User: What is the target, and where does the nanobody sit on it?

Model: It is a DUF5615 family PIN-like protein from Longimicrobium sp. The site combines helix, strand and loop residues, many of them charged.

User: Here are the sequences.

Target: MRVLLDEQIDQRLRKRFGDEFEVRAVLEVGWAGLKNGALLRAAEREYDVFVTMDRGIPHQQNIPNFQLGIVVVRAKSNRFVDLSLLVPQIEAALRVSKPGTVVYASADGPA

Starting nanobody: QVQLQESGGGLVQPGGSLRLSCTASESLSSFKTMGWYRQISGKERELVARIFIARNYTDYSDSVKGRFTITRDNTKNTVYLQMNSLKRGDTAVYYCNALRRLPYGAEDIWGQGTQVTVSS

Folding the sequences together gives this model.
């Protein structure tokens, strides 16, 4: 499974996922600054799931029209320590994610 | 270079069935998606069915839901399109497509196309 971490997510988080996940970051692939629609259109060609903290994406974008699953992370902050605590919940969300759907990852588990 | 070998087209009566095959020259695990598009004469190419390989998830156009089934055999690097209850409106050239992942980016690989004709 190939996963793309949004710009606001500390890219060190890439190394915290299990071997079943090939994780990259928007910053490392040179897509920083793309607007959400353009970013999702670029990502859907090679990525299975996009992981973001932008809670607006499900409301701004017609997600069912993308060949991409969306995981929205609900953490206290975007700090690495806070995101690292949620890695198990993010992994659970990744496993149930489907193209054109949104799954939330938080301390209470995926929704 | 990756190649897609298609087979299984032909002439069939309305209500009949056909099975299309598409064999890739490499493992299906190299692809994000694999499936079928069709081009009805005078129209643009449209999605028929596809498999999201890593997710084992299938997607169908509304016009074929319940009549067509896409499946795969990983050991043969092959996808199949079972087309049942065929209608005259299904007459088209059917193209196998694979979206191949690269280290950076992805590329579309297309088959030559297979004619399917539904006629009495």
């Amino acid at each position: 499974m190939r996963v793309l971490l949004d710009e606001q997510i500390d890219q060190r988080l890439r190394k915290r996922f299990g071997d079943e996940f090939e994780v990259r970051a928007v910053l490392e692939v040179g897509w920083a600054g793309l607007k959400n629609g353009a970013l999702l259109r670029a990502a859907e060609r090679e990525y299975d799931v996009f992981v973001t903290m932008d809670r607006g994406i499900p409301h701004q974008q017609n997600i069912p029209n993308f060949q991409l699953g969306i995981v929205v992370v609900r953490a206290k902050s975007n700090r690495f320590v806070d995101l690292s605590l949620l890695v198990p919940q993010i992994e659970a969300a990744l496993r149930v994610s489907k193209p054109g759907t949104v799954v939330y990852a938080s301390a209470d588990g995926p929704a | 270079q990756v190649q897609l070998q298609e087979s299984g087209g032909g002439l069939v009566q309305p209500g009949g069935s056909l099975r299309l095959s598409c064999t890739a020259s490499e493992s299906l695990s190299s692809f994000k998606t694999m499936g079928w598009y069709r081009q009805i004469s005078g129209k643009e190419r449209e999605l028929v069915a596809r498999i999201f390989i890593a997710r084992n998830y299938t997607d169908y156009s509304d016009s074929v839901k319940g009549r067509f089934t896409i499946t795969r055999d990983n050991t043969k690097n092959t996808v199949y399109l079972q087309m049942n209850s065929l209608k005259r409106g299904d007459t088209a050239v059917y193209y196998c497509n694979a979206l191949r992942r690269l280290p950076y980016g992805a590329e579309d690989i297309w088959g030559q196309g297979t004619q399917v004709t539904v006629s009495s």

Model: I number each chain sequentially, without an antibody scheme. The site centers on target residues E44 to D48, with M1, R2, R24, Q67 and S97 to P99 around them. Every structure here, and every gain, loss or tie, is a computational estimate rather than a measurement.

User: Is the nanobody's Y57H mutant a stronger binder than the starting design?

Model: No, it is predicted to be far weaker. In CDR2, Y57 rests against target K98 and P99, whereas histidine leaves no reliable binding pose. Its smaller, more polar ring may cover that patch poorly.

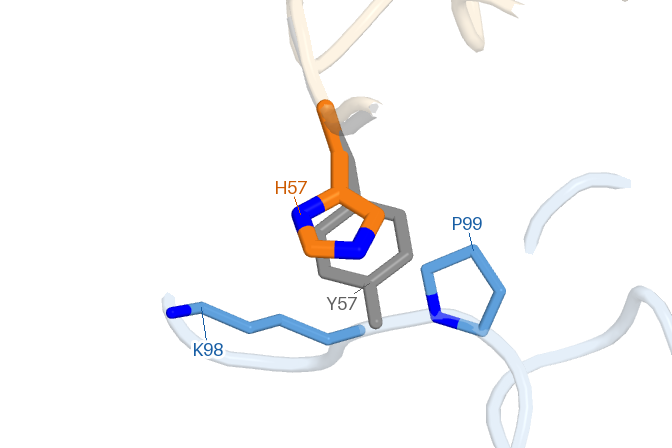
Y57H overlaid on the earlier design's pose near target K98 and P99, with the old side chain gray, the new one orange and target residues blue. These views use one predicted model apiece and draw its polar contacts as dashes; the discussion ignores those that don't recur across predictions.

User: Does R50Y bind more or less avidly than the running best?

Model: Far less avidly, by prediction. R50 in CDR2 lies against target Q67 and hydrogen-bonds to it. The mutant cannot be placed with confidence, perhaps because a rigid ring fits badly where a flexible chain sits.

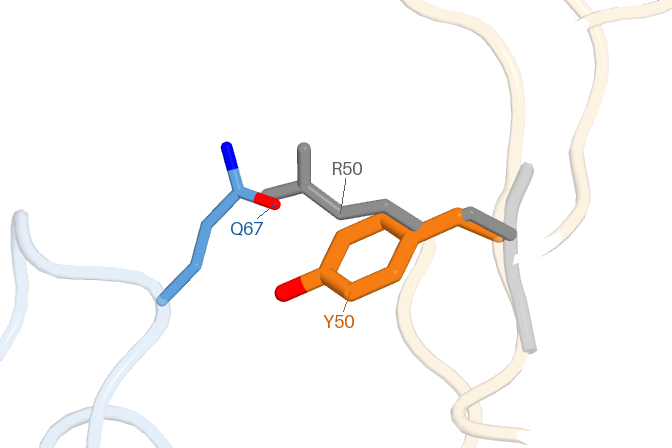
R50Y overlaid on the earlier design's pose near target Q67.

User: Should I worry that L99I might wreck binding?

Model: No, predicted binding hardly moves. L99 in CDR3 leans on target R45, while isoleucine only grazes R45 and Q67. Binder A106 gains contact with target E46, and binder K32 loses its hydrogen bond to the target's Y47 backbone. These shifts may offset each other. L99 stays.

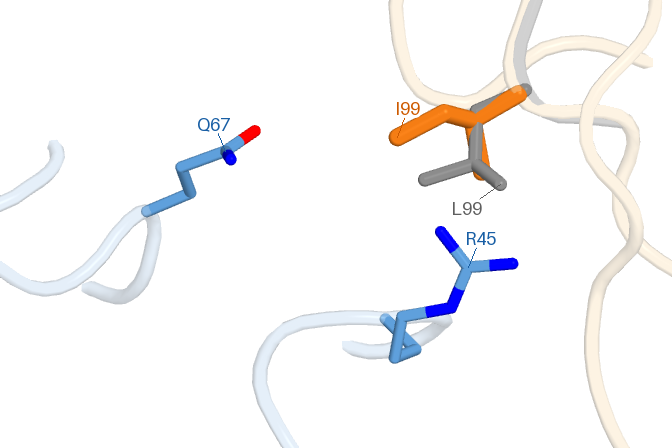
L99I with target R45 and Q67.

User: Is R101Q likely to gain or lose affinity?

Model: It is predicted to lose a great deal. R101 in CDR3 forms a salt bridge with target D48, hydrogen-bonds to the E46 backbone and lies against R2 despite their like charges. Neutral glutamine cannot form that bridge, which may be why no dependable pose emerges.

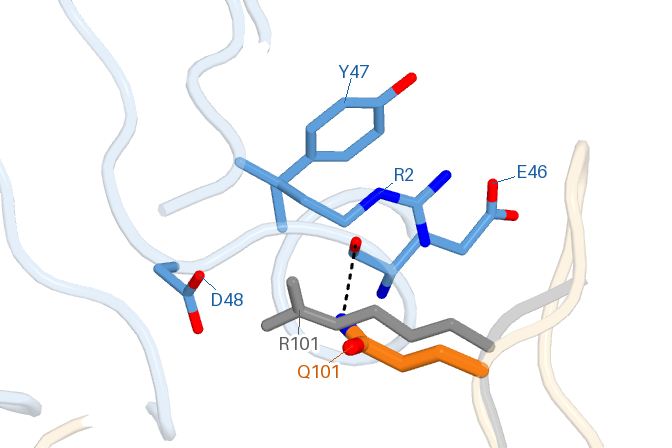
R101Q with target R2, E46, Y47 and D48.

User: Is R55I worse at binding than the running best?

Model: No, it is predicted to be better, and becomes the running best. R55 in CDR2 touches target M1, D48 and S97 and hydrogen-bonds to the backbone of L94, R95 and S97. Isoleucine gives up those bonds and nestles against M1, D48 and P99. Methionine and proline plausibly favor a nonpolar neighbor.

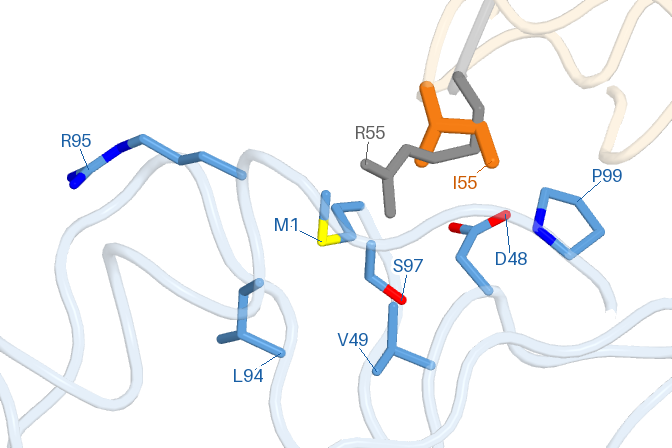
R55I with target M1, D48, V49, L94, R95, S97 and P99.

User: Is G105N an improvement?

Model: No, it is a predicted step backward. Both residues at this CDR3 position bond to target E46 through their backbone, and binder Y104 even gains contact with target V29. The contacts don't explain the loss, though the loop may need glycine's flexibility.

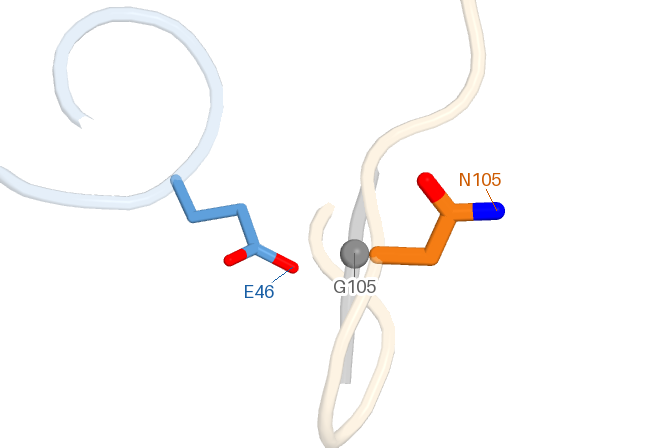
G105N with target E46.

User: Is P103E a stronger binder than the running best?

Model: Yes, it is predicted to be stronger, and joins I55 in the running best. Proline and glutamate make the same backbone hydrogen bond from CDR3 to target R24. No new salt bridge appears, so the cause is unclear. Removing proline's constraint may help the loop settle.

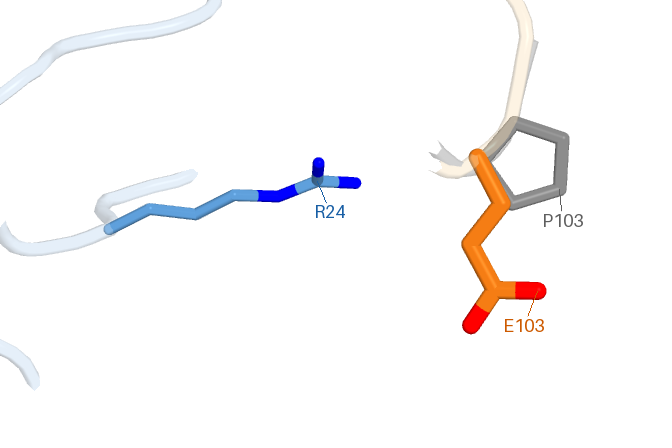
P103E with target R24.

User: Does A106W bind more or less avidly?

Model: Far less avidly, the prediction says. A106 in CDR3 tucks against target R45 and bonds to it through its backbone. Tryptophan yields no trustworthy pose, suggesting too little room for its rings.

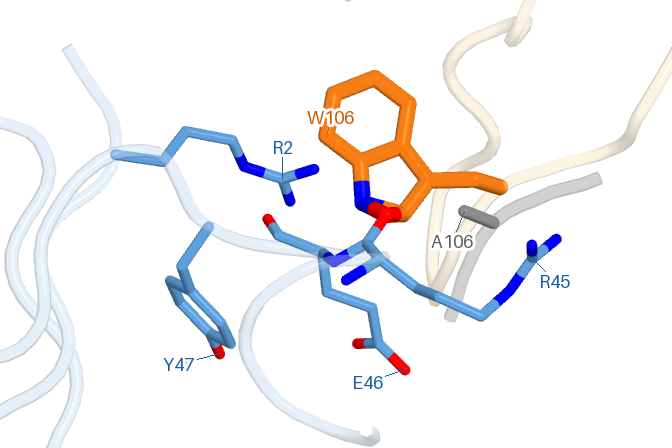
A106W with target R2, R45, E46 and Y47.

User: I'm worried Y104G might wreck binding. Should I be?

Model: Yes, binding is predicted to worsen sharply. Y104 in CDR3 only brushes target R24, V29 and E46, and glycine brushes just E46. Yet binder L102 and E103 lose their backbone bonds to target R2 and R24, and binder K32 loses contact with E46. The tyrosine may support the loop's shape.

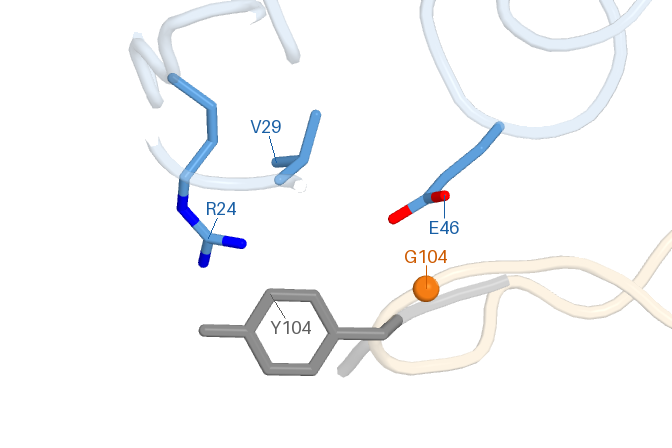
Y104G with target R24, V29 and E46.

User: Would I55L gain or lose affinity?

Model: It is expected to gain, so L55 is carried forward with E103. Leucine keeps isoleucine's contacts with target M1, D48 and P99, and adds both packing and a backbone hydrogen bond to K98. Elsewhere, binder A54 and R101 gain packing on target M1 and E46 respectively, while binder K32 and A106 lose it on E46 and R45. Branching farther from the backbone seems to fit better.

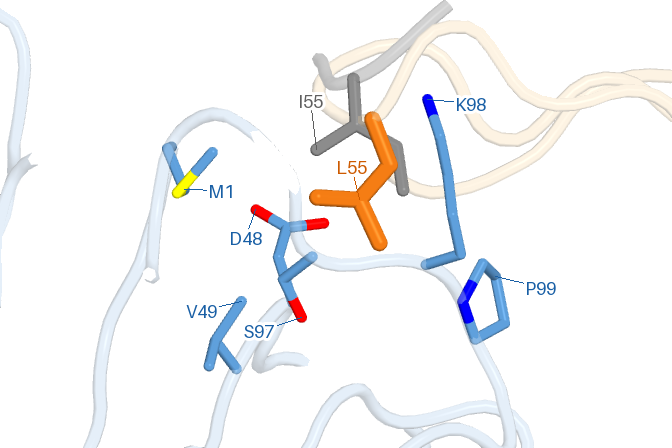
I55L with target M1, D48, V49, S97, K98 and P99.

User: Is Y57F worse than the running best?

Model: No, they are predicted to be comparable, and Y57 stays. Phenylalanine covers target K98 and P99 as tyrosine does. Given the histidine result, the six-membered ring seems to matter and the hydroxyl seems dispensable.

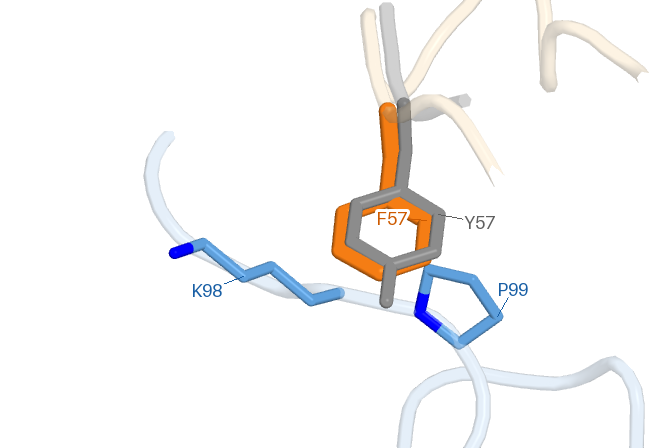
Y57F with target K98 and P99.

User: Is R50Q an improvement?

Model: No, it is on par in the prediction, so R50 remains. Glutamine loses the hydrogen bond to target Q67 and hardly reaches it, while binder R101 loses packing on target E46. The Q67 bond therefore looks optional, and tyrosine's trouble here is more likely its bulk.

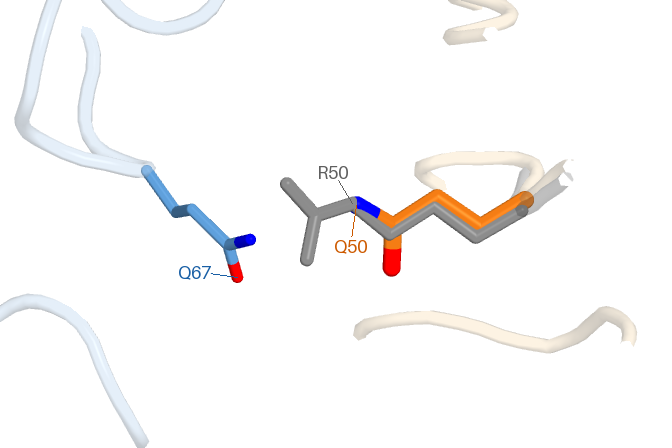
R50Q with target Q67.

User: With L55 in place, is Y104G a stronger binder than the running best?

Model: No, it is again predicted to be weaker, though by less. The light contacts with target R24 and V29 vanish, and binder R101 loses packing on target E46. The neighboring backbone bonds survive this time, which may soften the loss.

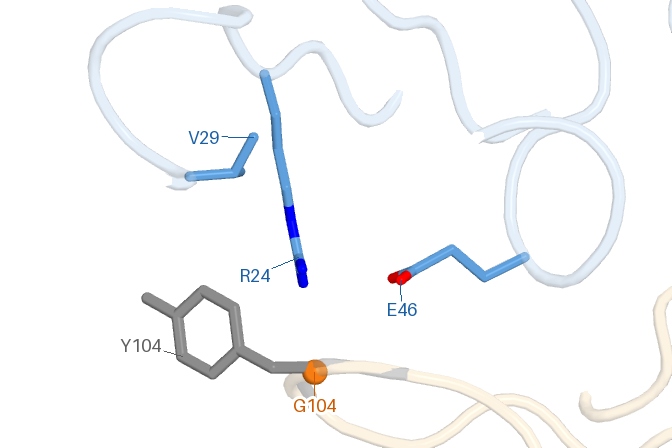
Y104G in the L55 design, with target R24, V29 and E46.

User: Does A106L bind more or less avidly?

Model: It is predicted to bind far less avidly. Alanine now touches target E46 and bonds to R45 through its backbone. Leucine touches both but loses that bond. Binder K32 gains contact with R45 but loses its bond to target Y47, and binder L99 and R101 lose packing on R45 and E46 respectively. As with tryptophan, extra bulk seems to disturb the fit.

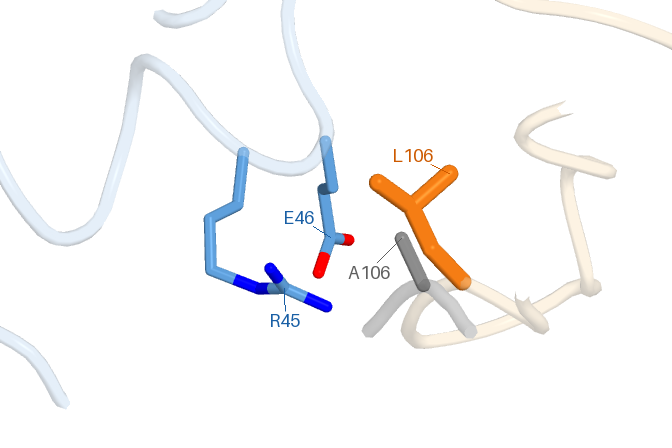
A106L with target R45 and E46.

User: Should I worry about E103K?

Model: No, it seems to leave predicted binding alone, and E103 stays. The backbone bond to target R24 survives the charge reversal. That argues against charge attraction as the source of glutamate's advantage over proline.

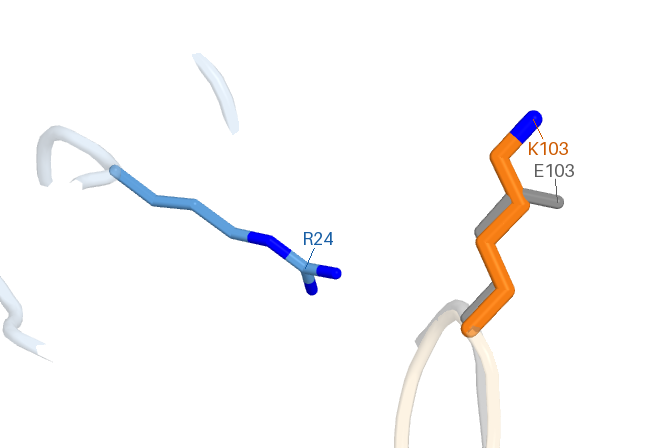
E103K with target R24.

User: Is D108E likely to gain or lose affinity?

Model: Likely neither, as predicted affinity holds. D108 in CDR3 forms a salt bridge with target R45, while the longer glutamate makes no lasting target contact. That bridge apparently contributes little. D108 is retained.

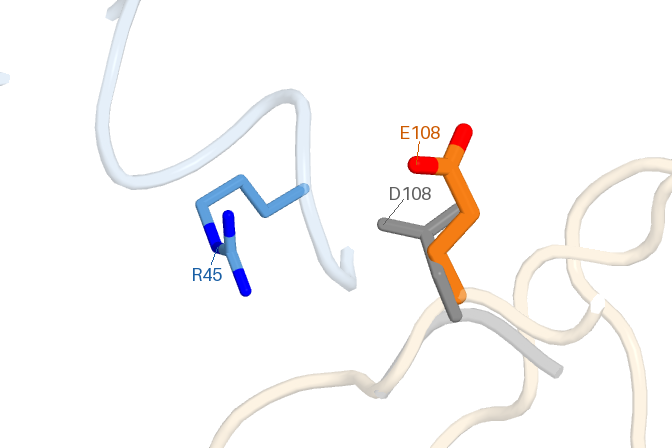
D108E with target R45.

User: Which design is best overall?

Model: The one carrying R55L and P103E relative to the start. It is predicted to bind far better, with a confidently modelled interface.

Its sequence is: QVQLQESGGGLVQPGGSLRLSCTASESLSSFKTMGWYRQISGKERELVARIFIALNYTDYSDSVKGRFTITRDNTKNTVYLQMNSLKRGDTAVYYCNALRRLEYGAEDIWGQGTQVTVSS

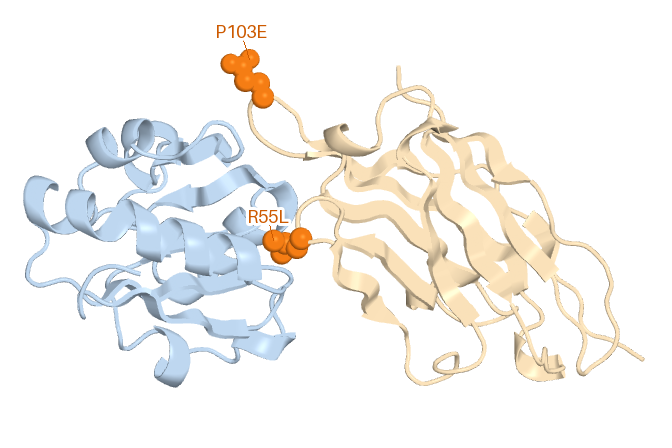
The whole final complex, with the target pale blue, the binder pale orange and side chains that differ from the start as orange spheres.

User: What does this target want from a binder?

Model: In CDR2, the predictions favor nonpolar cover for target M1, K98 and P99, with leucine at binder position 55 and tyrosine or phenylalanine at 57. In CDR3, they favor arginine at 101 facing target D48, tyrosine at 104, and small residues at 105 and 106, where the backbone bonds to target E46 and R45. Position 103 bonds to target R24 through its backbone and accepts either glutamate or lysine.

Binder K32, F52 and L102 also contribute contacts, but no mutant tests them. Glutamine at 50, isoleucine at 99 and glutamate at 108 appear tolerated. The predictions disfavor tyrosine at 50, histidine at 57, glutamine at 101, glycine at 104 and added bulk at 105 or 106.